The target is a phage head-tail adapter protein.

Target sequence: MIAGRMKYKLALLMPSTIENDFGEAKTTYEQTRIVNAERVKNNGRRSEEVGEHFPDYNAEFNIRDAHPVDENWRVQQLGGHLYTVTNIIPNIDKGMKTLICERVNE

Starting minibinder sequence: SFAFLLRQILKDLPKQMREFKREFRRVRRQGLSEEEMMEKLSKKASEFVDFDDEEFRLFFRATLGMVDQ

Here is the predicted structure of the unmutated complex.
């Protein structure tokens, strides 16, 4: 039922952080799985009403709740941009969750 | 496109692919019908890739070619 709307593939990238001898943290990312996702449209709401609109900087994706992912993970949209997950909004009644994401520059 | 997806799996999920090929061989030895094999292996594959039905059928056939070598 939902599969028809989930047109996108996301690679889920798990962070691993190690600290060097000087206390500096280094984060690497490991791809764990590739999942189906629905991209949430900006439903007529602007993120900033007063400035220039940059629709590619933020993305929201719906994925199934069972897929392990957390804040600070990254997601790579296949054929698209790389994002960092900043927040996750569960939708338990539908077995889904929304990944609130910001585009990674470069 | 399925070819792009398969290439991403082989490049970026090699441990999961090796484990899947191992399970593929194990299930194949059980003497199950192809439908039963596909159901079990679809479940195993879903641990690392969400496939739609056509994608999995292609992935199953590609994997069969790999394990038949």
């Amino acid at each position: 039922m939902i599969a028809g709307r989930m047109k996108y593939k996301l690679a889920l990238l798990m962070p691993s952080t190690i600290e060097n001898d000087f206390g500096e943290a280094k984060t690497t990312y490991e791809q764990t799985r590739i999942v189906n996702a629905e991209r949430v449209k900006n439903n007529g709401r602007r993120s900033e009403e007063v400035g220039e609109h940059f629709p590619d900087y933020n993305a929201e994706f719906n994925i199934r709740d069972a897929h392990p992912v957390d804040e600070n993970w990254r997601v790579q949209q296949l054929g698209g941009h790389l994002y960092t997950v900043t927040n996750i909004i569960p939708n338990i009644d539908k077995g889904m969750k929304t990944l609130i994401c910001e585009r990674v520059n470069e | 496109s399925f070819a792009f997806l398969l290439r991403q799996i082989l490049k970026d999920l090699p441990k999961q692919m090796r484990e899947f090929k191992r399970e593929f061989r194990r299930v194949r030895r059980q003497g199950l019908s192809e439908e039963e094999m596909m159901e079990k292996l679809s479940k195993k594959a879903s641990e690392f890739v969400d496939f739609d039905d056509e994608e999995f059928r292609l992935f199953f056939r590609a994997t069969l070619g790999m394990v038949d070598q």

All structures and outcomes described here are computed predictions, and none has been confirmed by experiment.

Can Leu13Asp/Glu55Tyr, in a binder loop and helix 4, be regarded as beneficial for engaging the target? The starting design has no reliable pose, so neither original residue has assignable contacts. No, the pair is predicted to be detrimental. The variant cannot be placed reliably either, which leaves the decline unexplained, and the starting design remains the current lead.

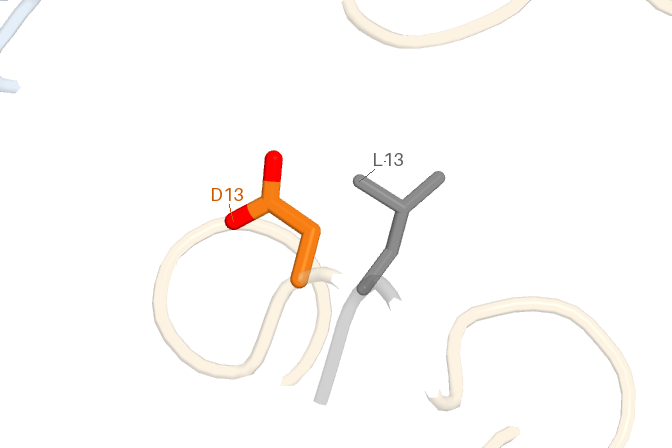
Leu13Asp, with the old binder overlaid on the new pose, the old side chain gray and the new one orange; target residues, blue in the close-ups, are too distant to appear here. In every panel, a dashed line is a polar contact in that particular model; a bond that most other predictions lack is treated as absent in the text.

Does the loop change Asp50Glu/Phe51Leu make this a weaker binder? Again, the old residues have no dependable contacts. Not weaker; it is predicted to be far stronger, and becomes the current lead. Binder Glu50 pairs its backbone with that of target Ile34, rests against Val35 and Asn36, hydrogen-bonds with Lys9, Asn36 and His67, and forms a salt bridge with Arg64. Binder Leu51 only grazes target Lys9. Glutamate's longer reach may matter, although the two replacements are not separated.

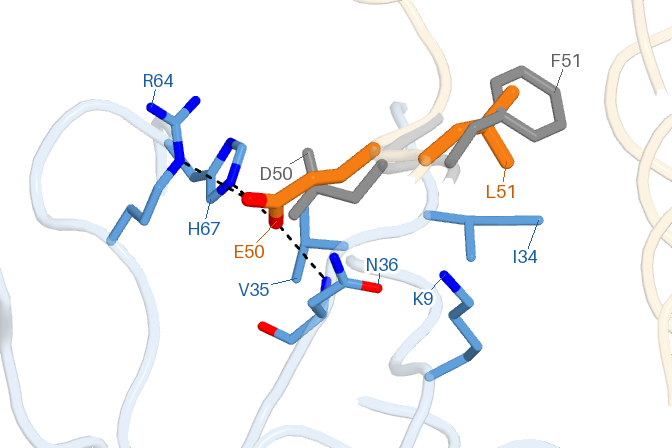
Asp50Glu/Phe51Leu with target Lys9, Ile34, Val35, Asn36, Arg64 and His67.

Would swapping the current lead for Glu47His/Phe48Leu improve the design? In binder helix 3, Glu47 brushes target Arg33, and binder Phe48 shares a backbone hydrogen bond with target Ile34. No, a large setback is predicted. The backbone bond survives, and the histidine skims target Thr32 and Arg33. Such similar contacts explain little, though losing a negative charge or aromatic bulk could contribute.

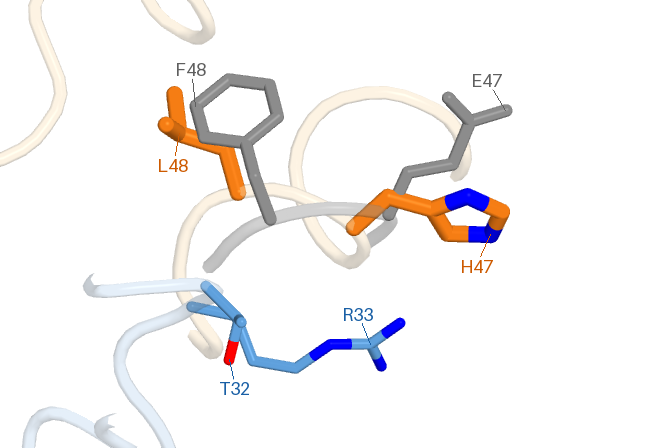
Glu47His/Phe48Leu beside target Thr32 and Arg33.

Does the Ser42Gly/Ser46Trp variant hold the target more tightly? Both serines sit in binder helix 3 without lasting target contacts. Seemingly yes: its predicted grip tightens, and both replacements are carried forward. Binder Gly42 still makes no steady contact, while Trp46 lies against target Ala66 and His67. The large ring plausibly covers surface that serine cannot reach, but the glycine may also contribute.

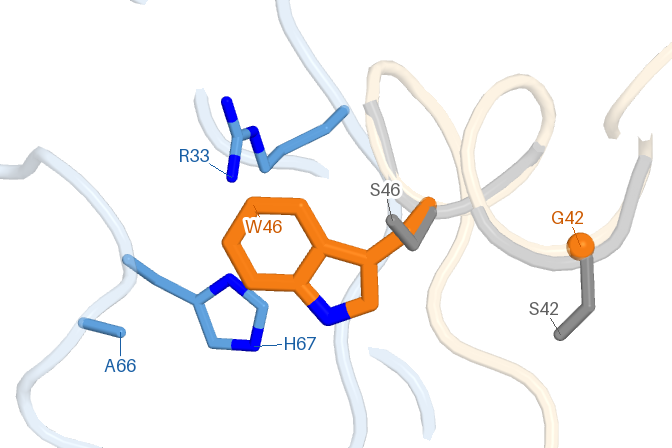
Ser42Gly/Ser46Trp with target Arg33, Ala66 and His67.

Can Asp68Asn be considered beneficial for binding? Asp68, in binder helix 4, has no persistent partner on the target. No, the replacement is predicted to be highly detrimental. Asparagine finds no partner either, yet the binder's pose shifts. Direct contacts at this position do not account for the loss.

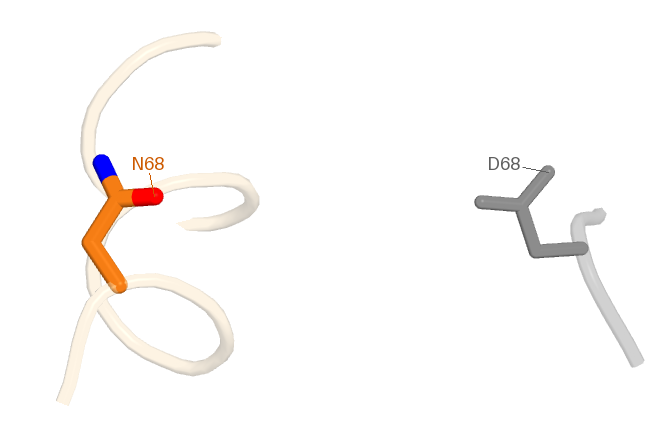
Asp68Asn, with the old binder overlaid on the new pose and no target residue close enough to draw.

Might Trp46Glu make this a weaker binder? The helix 3 tryptophan rests on target Ala66 and His67. Yes, a much weaker binder is predicted. Glutamate keeps no steady target contact, and a new contact between binder Val49 and target Ile34 does not compensate. The position seems to suit a hydrophobic side chain better than a negative charge, which is costly to shield from water.

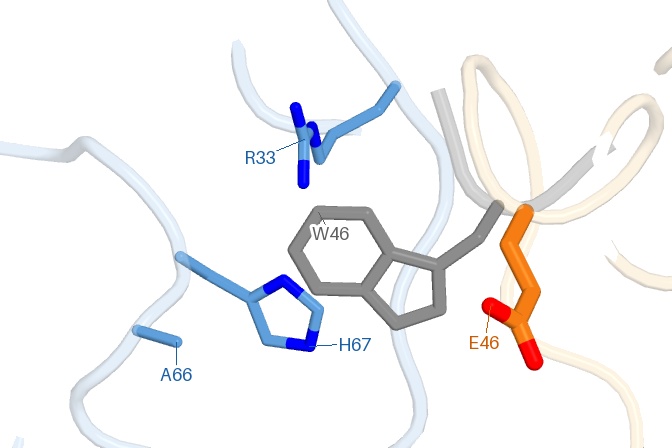
Trp46Glu near target Arg33, Ala66 and His67.

Would moving from the current lead to Asp12Arg/Met37Arg be an improvement? Asp12, in binder helix 1, touches target Gln31, while Met37, in binder helix 3, has no regular target contact. No, the prediction is a major setback. Binder Arg12 reaches target Gln76 and Leu78, and the other arginine finds no partner. Binder Phe4 loses target Leu78, and binder Trp46 loses target Ala66. This variant alone cannot show which replacement is responsible.

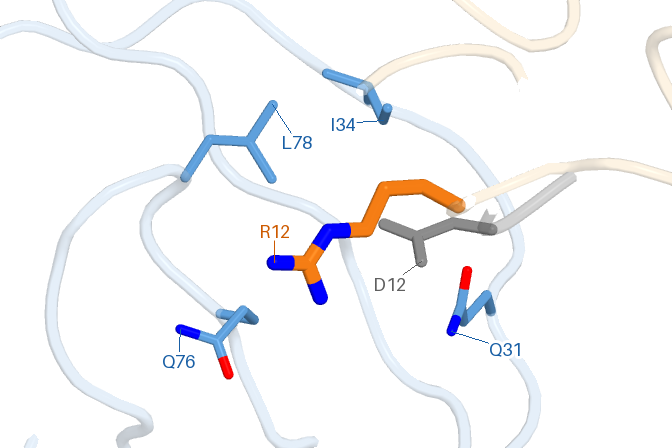
Asp12Arg with target Gln31, Ile34, Gln76 and Leu78.

Does Leu13Gln/Glu50Met, which alters two binder loop positions, grip the target more firmly? The leucine lies against target Gln31, Thr32 and Ile34, and the glutamate engages target Lys9, Ile34 through Asn36, Arg64 and His67. Seemingly not; the modelled grip loosens sharply, and no reliable pose remains. Methionine cannot form the salt bridge and glutamine is more polar than leucine, so either could be at fault.

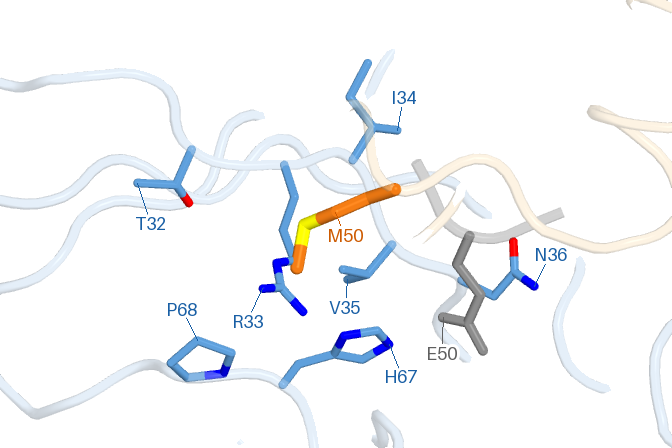
Glu50Met overlaid on the earlier pose, with target Thr32 through Asn36, His67 and Pro68.

Can Asp12Arg by itself be regarded as beneficial? In the current lead, this helix 1 aspartate contacts only target Gln31. Yes, it is predicted to be beneficial, and is kept. Arginine lies against target Ala11, Gln31 and Leu78 and hydrogen-bonds to Gln31, suggesting that both its long stem and its polar tip are useful. Binder Leu13 also gains target Arg33, and binder Val49 gains target Ile34. The earlier paired loss therefore points to Met37Arg, at least in that combination.

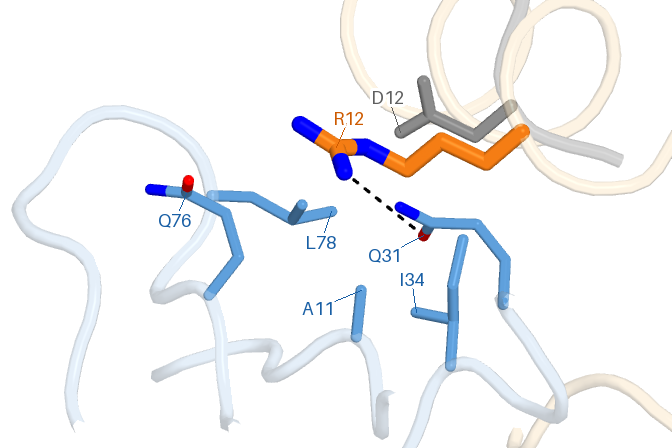
Asp12Arg among target Ala11, Gln31, Ile34, Gln76 and Leu78.

Is the binder weaker with Val49Leu/Glu50Leu? In this binder loop, the valine touches target Ile34, and the glutamate holds its polar network, including target Arg64 and His67. Yes, it is predicted to be far weaker, and it can no longer be docked with confidence. Removing the carboxylate is a plausible cause, though extra bulk at binder position 49 could also interfere.

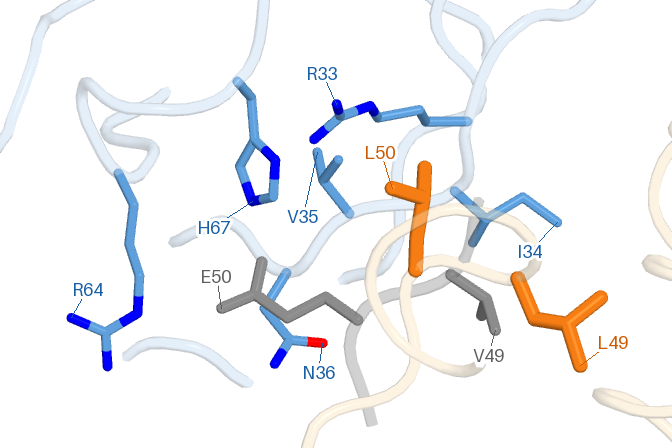
Val49Leu/Glu50Leu overlaid on the earlier pose, with target Arg33 through Asn36, Arg64 and His67.

Would exchanging the current lead for Val49Ser improve matters? The binder's loop valine sits against target Ile34. No, this is a severe predicted setback, leaving no trustworthy pose. A small polar serine probably cannot replace valine's nonpolar contact with isoleucine, and it may also leave the loop more flexible.

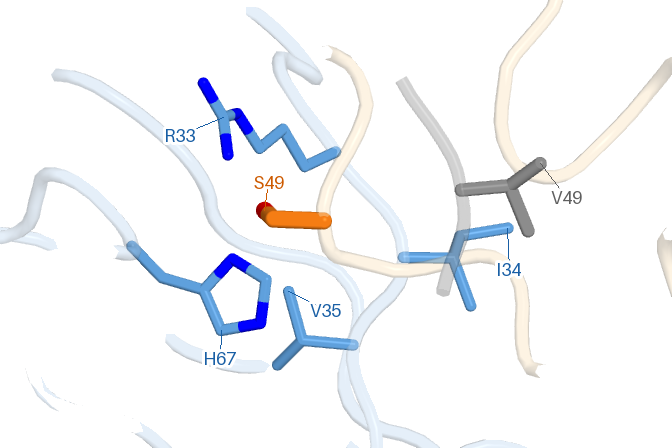
Val49Ser overlaid on the earlier pose, with target Arg33, Ile34, Val35 and His67.

Does Glu50Ile/Glu55Asn hold on more tightly? The binder's loop Glu50 forms a salt bridge with target Arg64 alongside its hydrogen bonds, and Glu55, in binder helix 4, forms another with target Lys9. Seemingly not; the computed hold is far looser, and the pose becomes uncertain. Losing both acidic partners of these basic residues is a likely reason, though their shares cannot be separated.

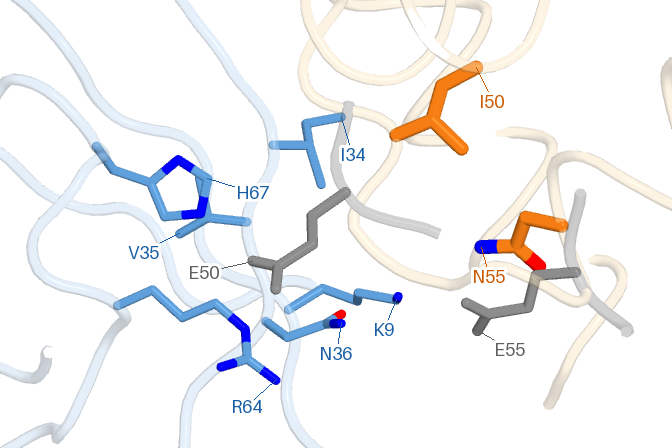
Glu50Ile/Glu55Asn overlaid on the earlier pose, with target Lys9, Ile34 through Asn36, Arg64 and His67.

Is Glu50Tyr beneficial for engaging the target? Only the loop glutamate changes, the residue that contacts target Lys9, Ile34 through Asn36, Arg64 and His67. No, it is predicted to be strongly detrimental, with no dependable pose. Tyrosine can form hydrogen bonds, but its bulky, neutral ring is presumably a poor substitute for a flexible acid beside target Arg64.

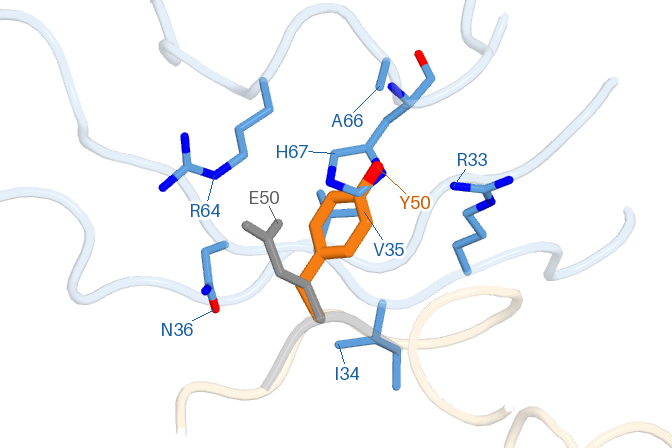
Glu50Tyr overlaid on the earlier pose, with target Arg33 through Asn36, Arg64, Ala66 and His67.

Does Arg12Leu/Glu50Asp weaken the binder? The helix 1 arginine touches target Ala11, Gln31 and Leu78, while the loop glutamate's partners include target Arg64 and His67. Yes, binding is expected to be much weaker. Leucine touches only target Gln31, without a hydrogen bond. Aspartate retains the glutamate's hydrogen bonds but loses the salt bridge to target Arg64 and the packing against His67, probably because it is one carbon shorter. Both replacements could contribute.

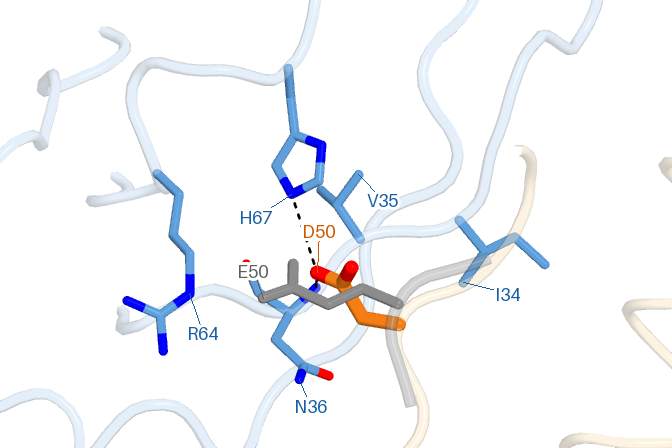
Glu50Asp with target Ile34, Val35, Asn36, Arg64 and His67.

Would trading the current lead for Trp46Leu improve the design? The helix 3 tryptophan now rests on target His67 alone. No, it is predicted to be a lateral change, and tryptophan stays. Leucine merely brushes target Arg33, so the ring's contact appears dispensable here. Given the earlier glutamate result, hydrophobic character may matter more than any particular contact.

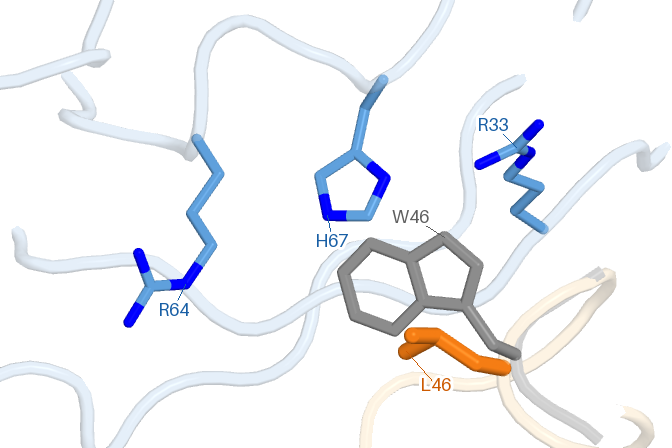
Trp46Leu near target Arg33, Arg64 and His67.

Does the Glu47Gln variant have a tighter hold? Glu47, in binder helix 3, makes a backbone hydrogen bond to target Arg33. Seemingly not; the predicted grip stays similar, and the current lead is unchanged. Glutamine preserves that bond, which suggests that the negative charge adds little here.

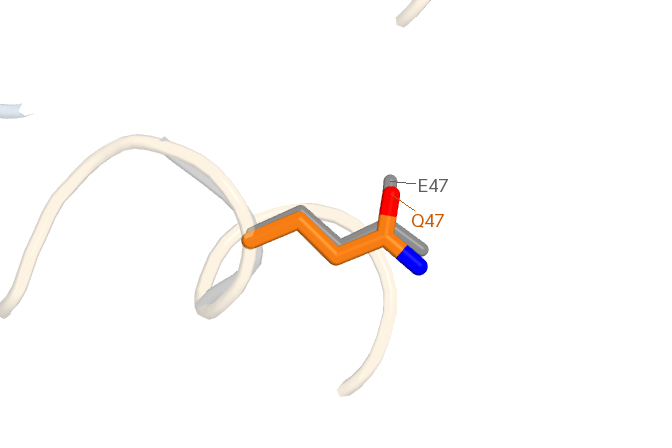
Glu47Gln, with no target residue near enough to draw.

Can Arg12Leu alone be counted as beneficial? The helix 1 arginine spans target Ala11, Gln31 and Leu78, with a hydrogen bond to Gln31. No, it is predicted to be detrimental. Leucine keeps only a packing contact with target Gln31, apparently lacking both reach and a polar tip. The loss is smaller than with Arg12Leu/Glu50Asp, implying that shortening binder Glu50 carries its own cost.

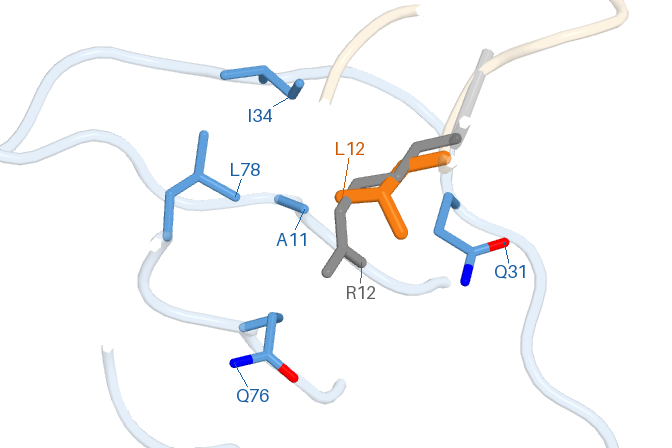
Arg12Leu among target Ala11, Gln31, Ile34, Gln76 and Leu78.

Would Leu5Glu/Arg12Met, both in helix 1, give a weaker binder? The leucine leans on target Lys9, and the arginine on target Ala11, Gln31 and Leu78. Yes, a far weaker one is predicted. Methionine keeps those three partners and adds target Ile34, but loses the hydrogen bond. Binder Glu5 meets target Leu78, which binder Phe4 gives up, while binder Ile9 gains target Ile34. A charge against nonpolar surface, the missing bond, or both may outweigh the added packing.

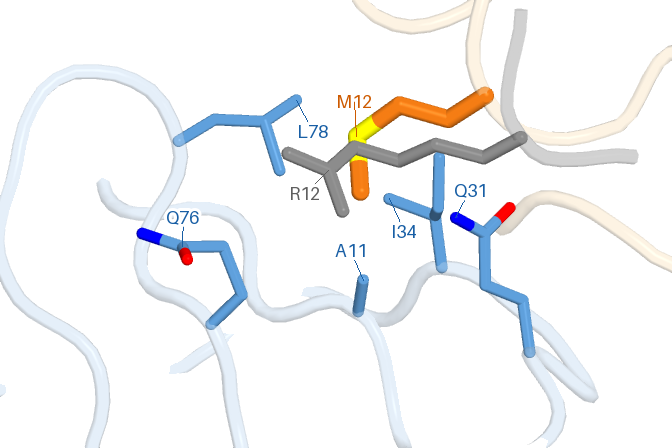
Arg12Met with target Ala11, Gln31, Ile34, Gln76 and Leu78.

Would Trp46Asn/Phe48Gln be an improvement on the current lead? In binder helix 3, the tryptophan touches target His67 and the phenylalanine pairs its backbone with target Ile34. No, a large setback is predicted. That pairing persists, and asparagine makes a backbone hydrogen bond to target Arg33. Binder Arg12 adds a backbone bond to target Gln31 and contact with Gln76, but binder Phe4 loses target Leu78, and binder Leu13 loses target Gln31 and Thr32. Making both aromatic residues polar may change how the binder sits.

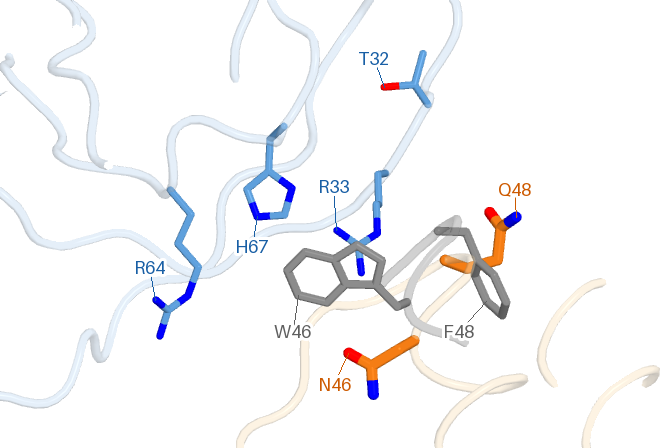
Trp46Asn/Phe48Gln with target Thr32, Arg33, Arg64 and His67.

The best design overall carries Asp12Arg/Ser42Gly/Ser46Trp/Asp50Glu/Phe51Leu. It has a confidently modelled interface and is predicted to bind far better than the start.

Final sequence: SFAFLLRQILKRLPKQMREFKREFRRVRRQGLSEEEMMEKLGKKAWEFVELDDEEFRLFFRATLGMVDQ

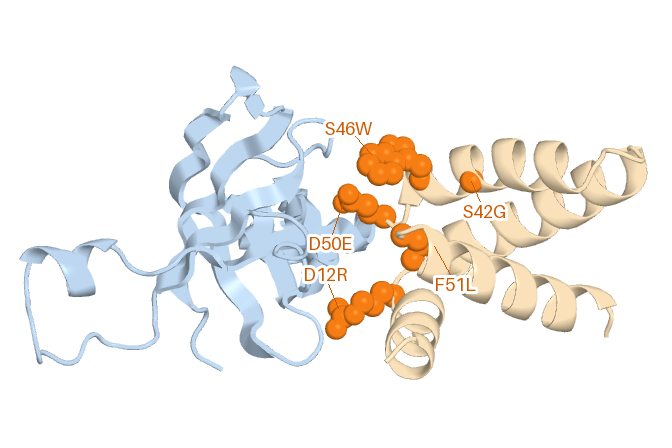
The whole final complex, with the target pale blue, the binder pale orange and side chains that differ from the start shown as orange spheres.

The predictions favor a binder that lays residues 47 to 50 along the target strand from Arg33 to Asn36, secured by backbone hydrogen bonds. Glutamate at binder position 50 appears central, with the length and charge to reach target Arg64 while bonding to His67. Beside it, binder Val49 supplies nonpolar contact with target Ile34. Binder position 46 accepts tryptophan or leucine, and position 47 glutamate or glutamine.

At binder position 12, the predictions favor arginine, which combines packing with a hydrogen bond to target Gln31. Binder Leu13 covers target Gln31 through Ile34, binder Phe4 and Gln8 meet target Leu78, and binder Leu5 and Glu55 engage target Lys9, although none of these is varied alone.

The predictions argue against shortening or neutralizing binder Glu50, and against serine at 49, glutamate at 46 or leucine at 12. Binder Phe48 is prudently kept, since both paired variants that replace it fare much worse. Positions without target contacts also deserve caution, as Asp68Asn and, apparently, Met37Arg sharply reduce predicted binding.